# Side chains at a nanobody–RidA interface

The target is the enamine deaminase RidA from Pseudomonadota.

Target sequence: MIERHIPTPIMHRAVRANGLIFFGGITADDSSADMAGQTQQVLAKLERYLAELGSDKSKVVAATLYVTDLGQKKAMNEVWTQWFGAEFLPARATLGVSDLGEGTLLELVATAEA

Starting nanobody, numbered sequentially along the chain: QVQLVESGGGLVQPGGSLRLSCAASGFSISSYFMNWYRQVPGQGLEWVTSIGTKGIKVYADSVKGRFTVSRDNPKSTVSLQMNSLKPEDTGVYYCMAEGVSSSPRSHWGQGTQVTVSS

Everything said here about structure and binding is what a structure prediction model expects, not a measurement, and real binding may differ.

## CDR3, its later part and its center

The first mutant carries three substitutions in the starting design, which serves as the first reference: tyrosine 32 to phenylalanine in CDR1, and proline 104 to glycine and arginine 105 to glutamate in the later part of CDR3. None of the three original side chains has a steady contact with the target. Predicted binding is stronger, by a plain margin, and this mutant becomes the reference. Gly104 now comes lightly against the target's Pro9 and Arg13, while Phe32 and Glu105 still touch nothing steadily. The contacts are too thin to explain the gain, and since the three changes came together, none can be credited alone.

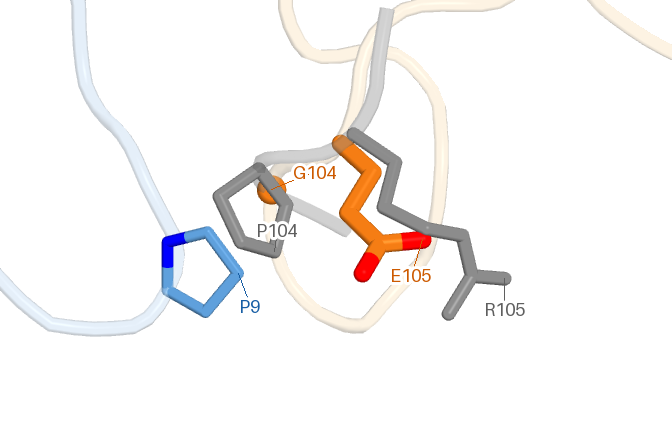
The substitutions proline 104 to glycine and arginine 105 to glutamate near Pro9 of the target, with old side chains in gray, new ones in orange and target residues in blue. Dashes in these pictures mark polar contacts in a single prediction; the description keeps to bonds found in a majority of the models.

Next is glutamate 98 to lysine, in the middle of CDR3. In the reference, Glu98 forms a salt bridge with the target's Arg48, and it both hydrogen-bonds to and packs against Tyr49, the neighboring residue on the same target helix. The substitution is computed to be highly unfavorable, and the reference stands. The model no longer settles on a reliable placement for the nanobody, so no new contacts can be read. A likely reason is charge: lysine would bring a positive group towards Arg48, which is itself positive.

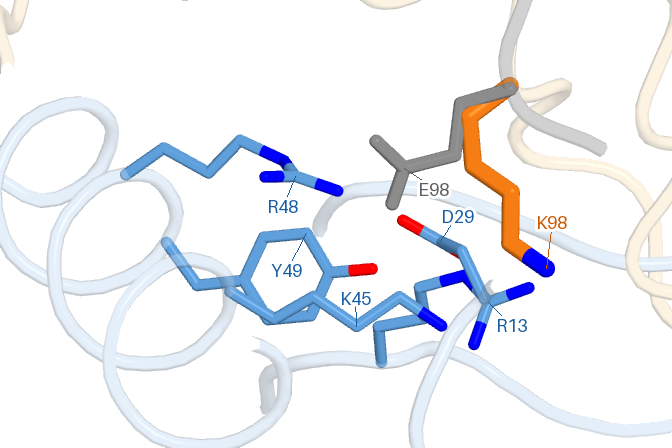
The substitution glutamate 98 to lysine, laid onto the reference's pose, with Arg13, Asp29, Arg48 and Tyr49 among the target residues drawn.

## CDR1 against the target helix

Phenylalanine 33 to asparagine moves the question to CDR1. Phe33 sits among four target residues, Ile6, Arg48, Tyr49 and Glu52, and packs against all of them. The predicted effect is strongly negative, and the reference is kept. Again the model gives no dependable pose, so where Asn33 would lie is unknown. Asparagine is smaller and polar, and it probably cannot replace the broad hydrophobic surface that the aromatic ring offers here.

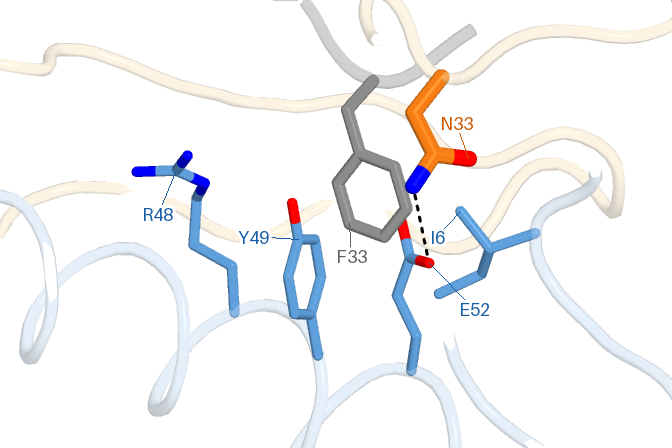
The substitution phenylalanine 33 to asparagine, with the target's Ile6, Arg48, Tyr49 and Glu52.

Two positions along, asparagine 35 to leucine exchanges a polar side chain for a hydrophobic one. Asn35 hydrogen-bonds to the target's Arg48. The mutant is computed to be plainly more favorable than the reference and takes its place. Leu35 now packs against Arg48 instead of hydrogen-bonding to it, and the nearby Ser50 of CDR2 loses its own hydrogen bond to the same arginine. The gain despite two lost hydrogen bonds suggests that a hydrophobic side chain suits the carbon-rich part of Arg48 better than asparagine does.

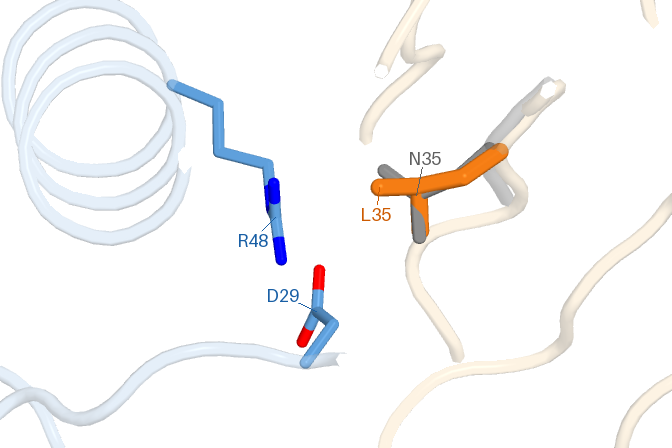
The substitution asparagine 35 to leucine, with the target's Asp29 and Arg48.

## Positions 98 and 35, around Arg48

Glutamate 98 to aspartate keeps the negative charge but shortens the side chain by one carbon. Glu98 still has its salt bridge with Arg48 and its contacts with Tyr49, although it also lies near the target's Asp29, which carries the same charge. Predicted binding is far weaker, so the reference is unchanged. Asp98 keeps a hydrogen bond to Tyr49, but its salt bridge is now with Arg13 rather than Arg48. Around it, Leu35 no longer packs on Arg48, and Trp47 shifts from Ala44 to Arg48. The shorter acid probably cannot serve Arg48 as glutamate does, so negative charge alone does not seem to be enough.

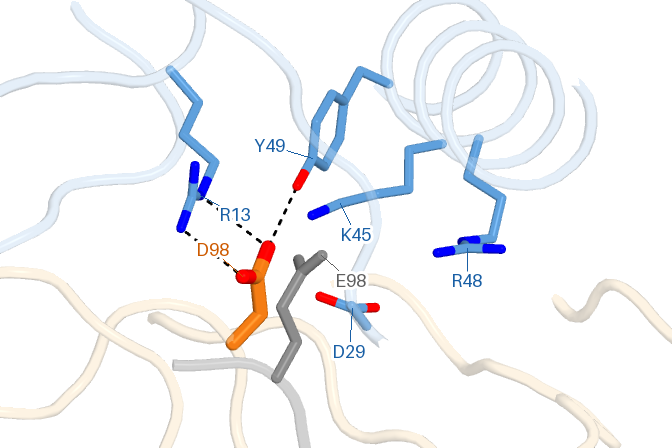
The substitution glutamate 98 to aspartate, with Arg13, Asp29, Arg48 and Tyr49 among the target residues drawn.

Leucine 35 to tyrosine tests a large aromatic side chain at the position where leucine packs on Arg48. The change is computed to be very unfavorable and is not carried forward. The model cannot place this mutant with any certainty, which leaves no contacts to compare. Tyrosine's greater bulk is a plausible cause, since leucine already fills this place well in the reference.

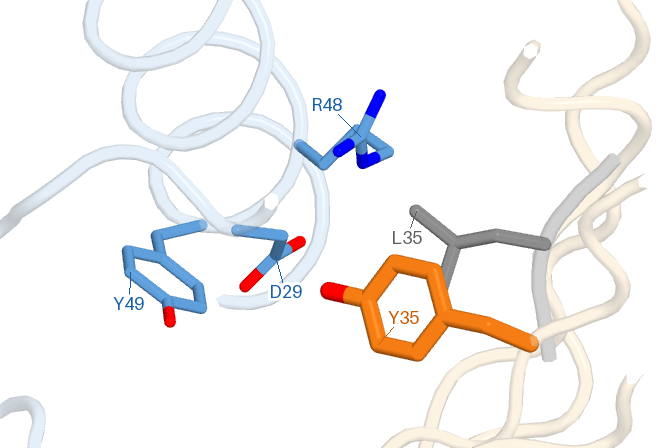
The substitution leucine 35 to tyrosine, with the target's Asp29, Arg48 and Tyr49.

## The CDR2 edge, and back to CDR1 and CDR3

Threonine 53 to lysine lies in CDR2, where Thr53 hydrogen-bonds to the target's Glu52. The predicted effect is close to neutral: binding is about as strong as before, and the reference stays as it is. Lys53 makes only light contact with Ile6 and Glu52. Its positive charge near the negative Glu52 may make up for the lost hydrogen bond.

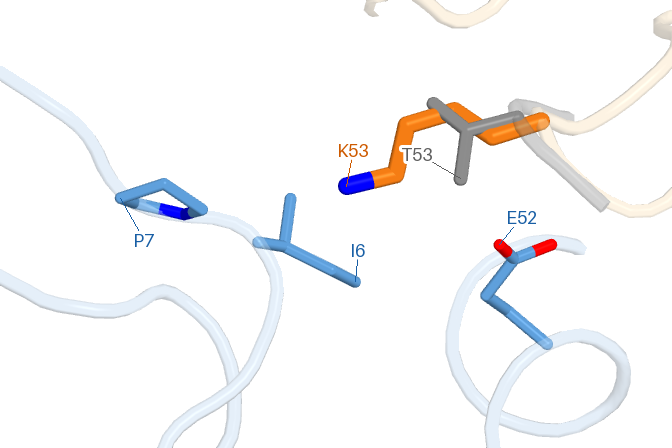
The substitution threonine 53 to lysine, with the target's Ile6, Pro7 and Glu52.

Another triple mutant combines phenylalanine 33 to tyrosine with two CDR3 substitutions, serine 103 to arginine and glycine 104 to leucine. Phe33 holds its place among Ile6, Arg48, Tyr49 and Glu52, while Ser103 and Gly104 each graze Pro9. Predicted binding drops severely, and the reference remains. With no trustworthy pose, the new contacts are unknown. The mutant cannot say which of its three changes does the damage.

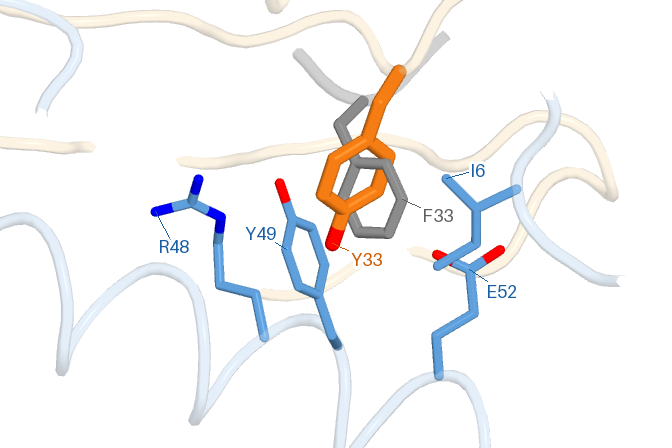
The substitution phenylalanine 33 to tyrosine from this triple mutant, with the target's Ile6, Arg48, Tyr49 and Glu52.

Glutamate 98 to arginine returns to the salt bridge with Arg48 and the contacts with Tyr49. The predicted effect is strongly negative, and the substitution is dropped. As with lysine at this position, the model finds no pose it can stand behind. The same inference fits both: a positive side chain is likely to be repelled by Arg48.

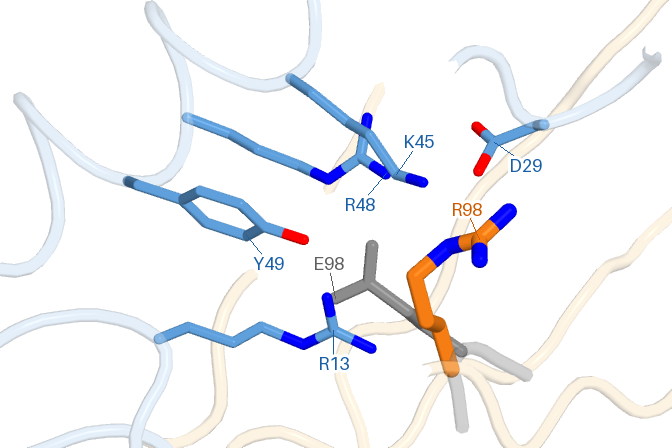
The substitution glutamate 98 to arginine, laid onto the reference's pose, with Arg13, Asp29, Arg48 and Tyr49 among the target residues drawn.

## Glycine 104 and threonine 53

Glycine 104 to asparagine adds a polar side chain where the reference has none, at a point of light contact with Pro9. It is computed to be much less favorable than the reference, which is retained. Asn104 lies lightly against Thr8 and Arg13 instead of Pro9. That small shift does not account for so large a loss, though the added size may be unwelcome here.

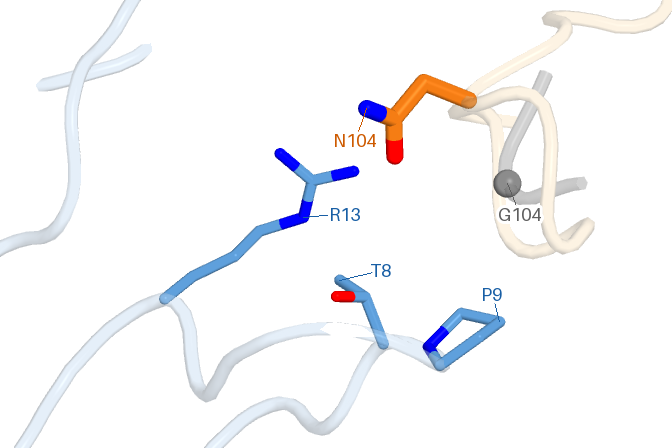
The substitution glycine 104 to asparagine, with the target's Thr8, Pro9 and Arg13.

Threonine 53 to alanine removes the side chain that hydrogen-bonds to Glu52. Predicted binding is far weaker, and threonine stays in the reference. Ala53 keeps only a faint contact with Glu52. Alanine has neither a polar group nor a charge to offer this acidic residue, which may be why it fares so much worse than lysine did.

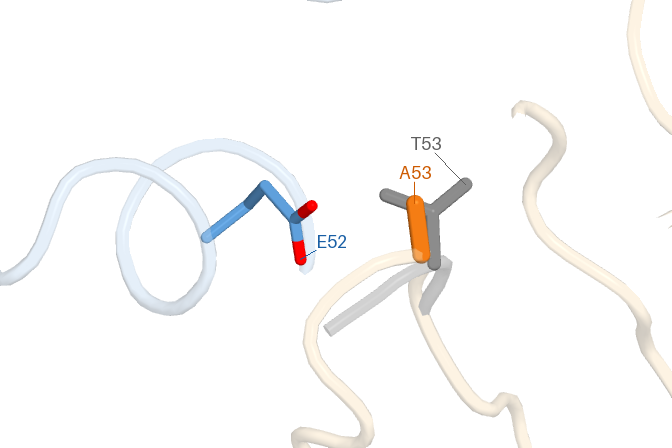
The substitution threonine 53 to alanine, with the target's Glu52.

## The aromatic position, and all three loops together

Phenylalanine 33 to tyrosine now appears on its own. The ring remains, with a hydroxyl group added, in the setting of Ile6, Arg48, Tyr49 and Glu52. The change is computed to be highly unfavorable, and the reference holds. No pose is predicted with confidence. An aromatic ring is evidently not sufficient in this model, and the added polar group is the likely problem. This substitution alone could therefore account for the poor result of the earlier triple mutant, whose two CDR3 changes remain unjudged.

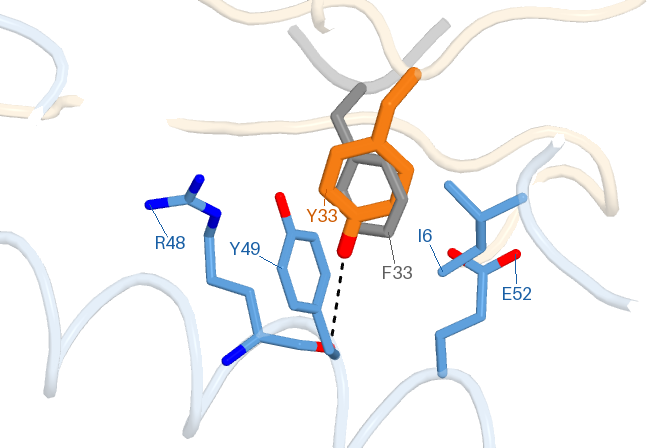
The substitution phenylalanine 33 to tyrosine on its own, with the target's Ile6, Arg48, Tyr49 and Glu52.

One mutant then changes a residue in each loop: leucine 35 to isoleucine, serine 50 to leucine and glutamate 98 to tyrosine. Leu35 packs on Arg48, Ser50 touches it lightly, and Glu98 pairs with it while also contacting Tyr49. The predicted effect is strongly negative, and none of the changes is kept. The model offers no firm pose. Losing the negative charge opposite Arg48 probably contributes, but the three substitutions cannot be separated.

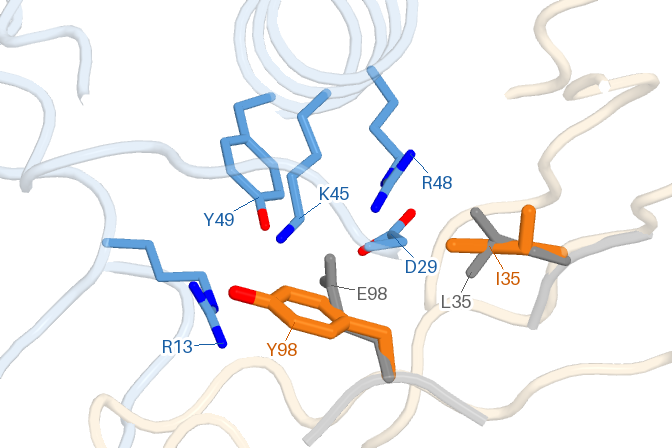
The substitutions leucine 35 to isoleucine and glutamate 98 to tyrosine, laid onto the reference's pose, with Arg13, Asp29, Arg48 and Tyr49 among the target residues drawn.

Glycine 104 to proline restores the starting residue at a position that only brushes Pro9. Predicted binding is far weaker, and glycine is kept. Pro104 still brushes Pro9, and the backbone of Gly99 even gains a hydrogen bond to Arg13, so the contacts do not explain the loss. The result does indicate that glycine matters to the present reference.

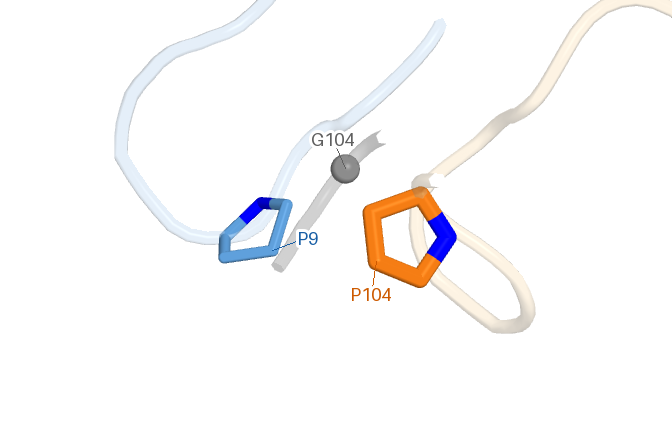
The substitution glycine 104 to proline, with the target's Pro9.

Phenylalanine 33 to tyrosine comes up once more, joined by threonine 53 to valine and isoleucine 56 to serine in CDR2. Thr53 hydrogen-bonds to Glu52, and Ile56 packs on Ala51. The combination is computed to be very unfavorable, leaving the reference in place, and its pose is too uncertain to interpret. The tyrosine is harmful enough alone to account for this, so the CDR2 changes cannot be judged.

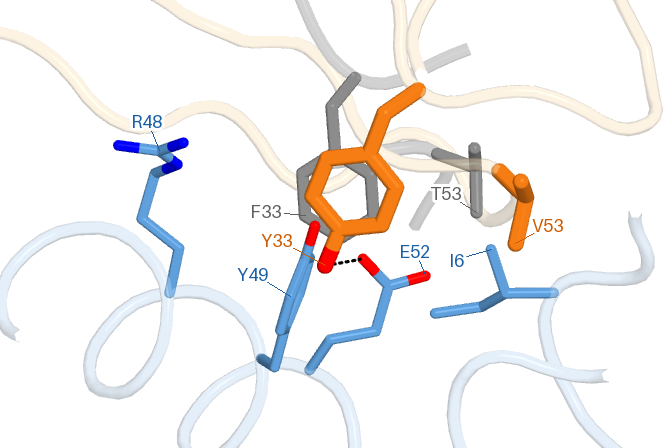
The substitutions phenylalanine 33 to tyrosine and threonine 53 to valine, with the target's Ile6, Arg48, Tyr49 and Glu52.

## CDR3 beside the framework

Serine 106 to arginine changes a residue near the end of CDR3 that has no steady contact with the target. The predicted effect is plainly positive, and the mutant becomes the new reference. Arg106 forms a salt bridge with Asp29, a loop residue of the target. The backbones of Leu45 and Trp47 also gain hydrogen bonds, to Asp30 and Gln41 and to Gln40 respectively, while Lys54, Val58 and Met96 each lose a packing contact. The pairing of opposite charges is the likeliest source of the gain.

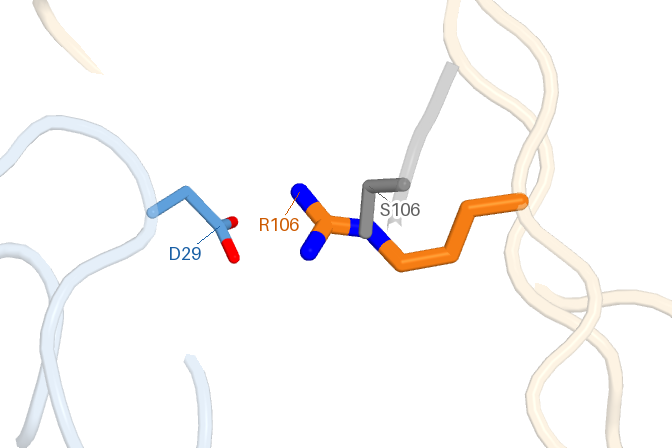
The substitution serine 106 to arginine, with the target's Asp29.

This mutant is the best design overall, with predicted binding far stronger than that of the starting nanobody. It differs by phenylalanine 32, leucine 35, glycine 104, glutamate 105 and arginine 106.

Final design: QVQLVESGGGLVQPGGSLRLSCAASGFSISSFFMLWYRQVPGQGLEWVTSIGTKGIKVYADSVKGRFTVSRDNPKSTVSLQMNSLKPEDTGVYYCMAEGVSSSGERHWGQGTQVTVSS

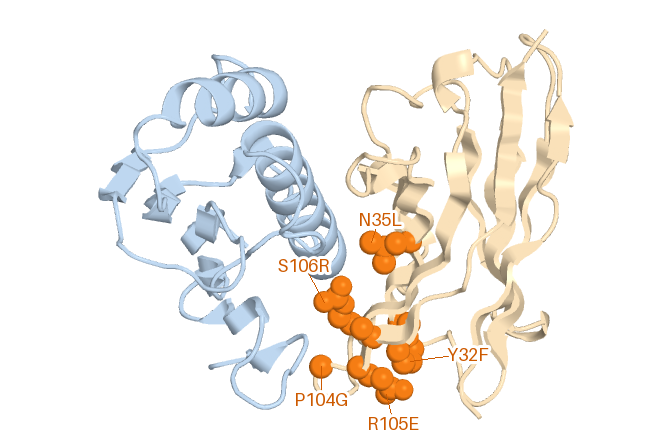
The whole final complex, with the target in pale blue, the nanobody in pale orange and the side chains that differ from the start as orange spheres.

## What this target wants from a binder

The predictions favor a binder centered on the target helix that carries Arg48, Tyr49 and Glu52. Position 33 needs phenylalanine: asparagine and tyrosine each fail alone, so both hydrophobic character and an aromatic ring seem to count. Position 35 favors leucine over asparagine against Arg48, and tyrosine is best avoided.

Position 98 calls for glutamate specifically. Lysine and arginine bring the wrong charge, and aspartate has the right charge but is too short to keep the pairing with Arg48. Opposite Glu52, position 53 accepts threonine or lysine but not alanine, which suggests a need for a polar or positively charged side chain.

In the later part of CDR3, position 104 favors glycine over asparagine and proline, for reasons the contacts leave unclear. Position 106 favors arginine, which can pair with the acidic Asp29.

Some questions stay open. Phenylalanine 32 and glutamate 105 were never tested apart from glycine 104. Isoleucine 35, leucine 50, valine 53, serine 56, tyrosine 98, arginine 103 and leucine 104 appeared only in combinations that failed, so the predictions do not settle what each does alone.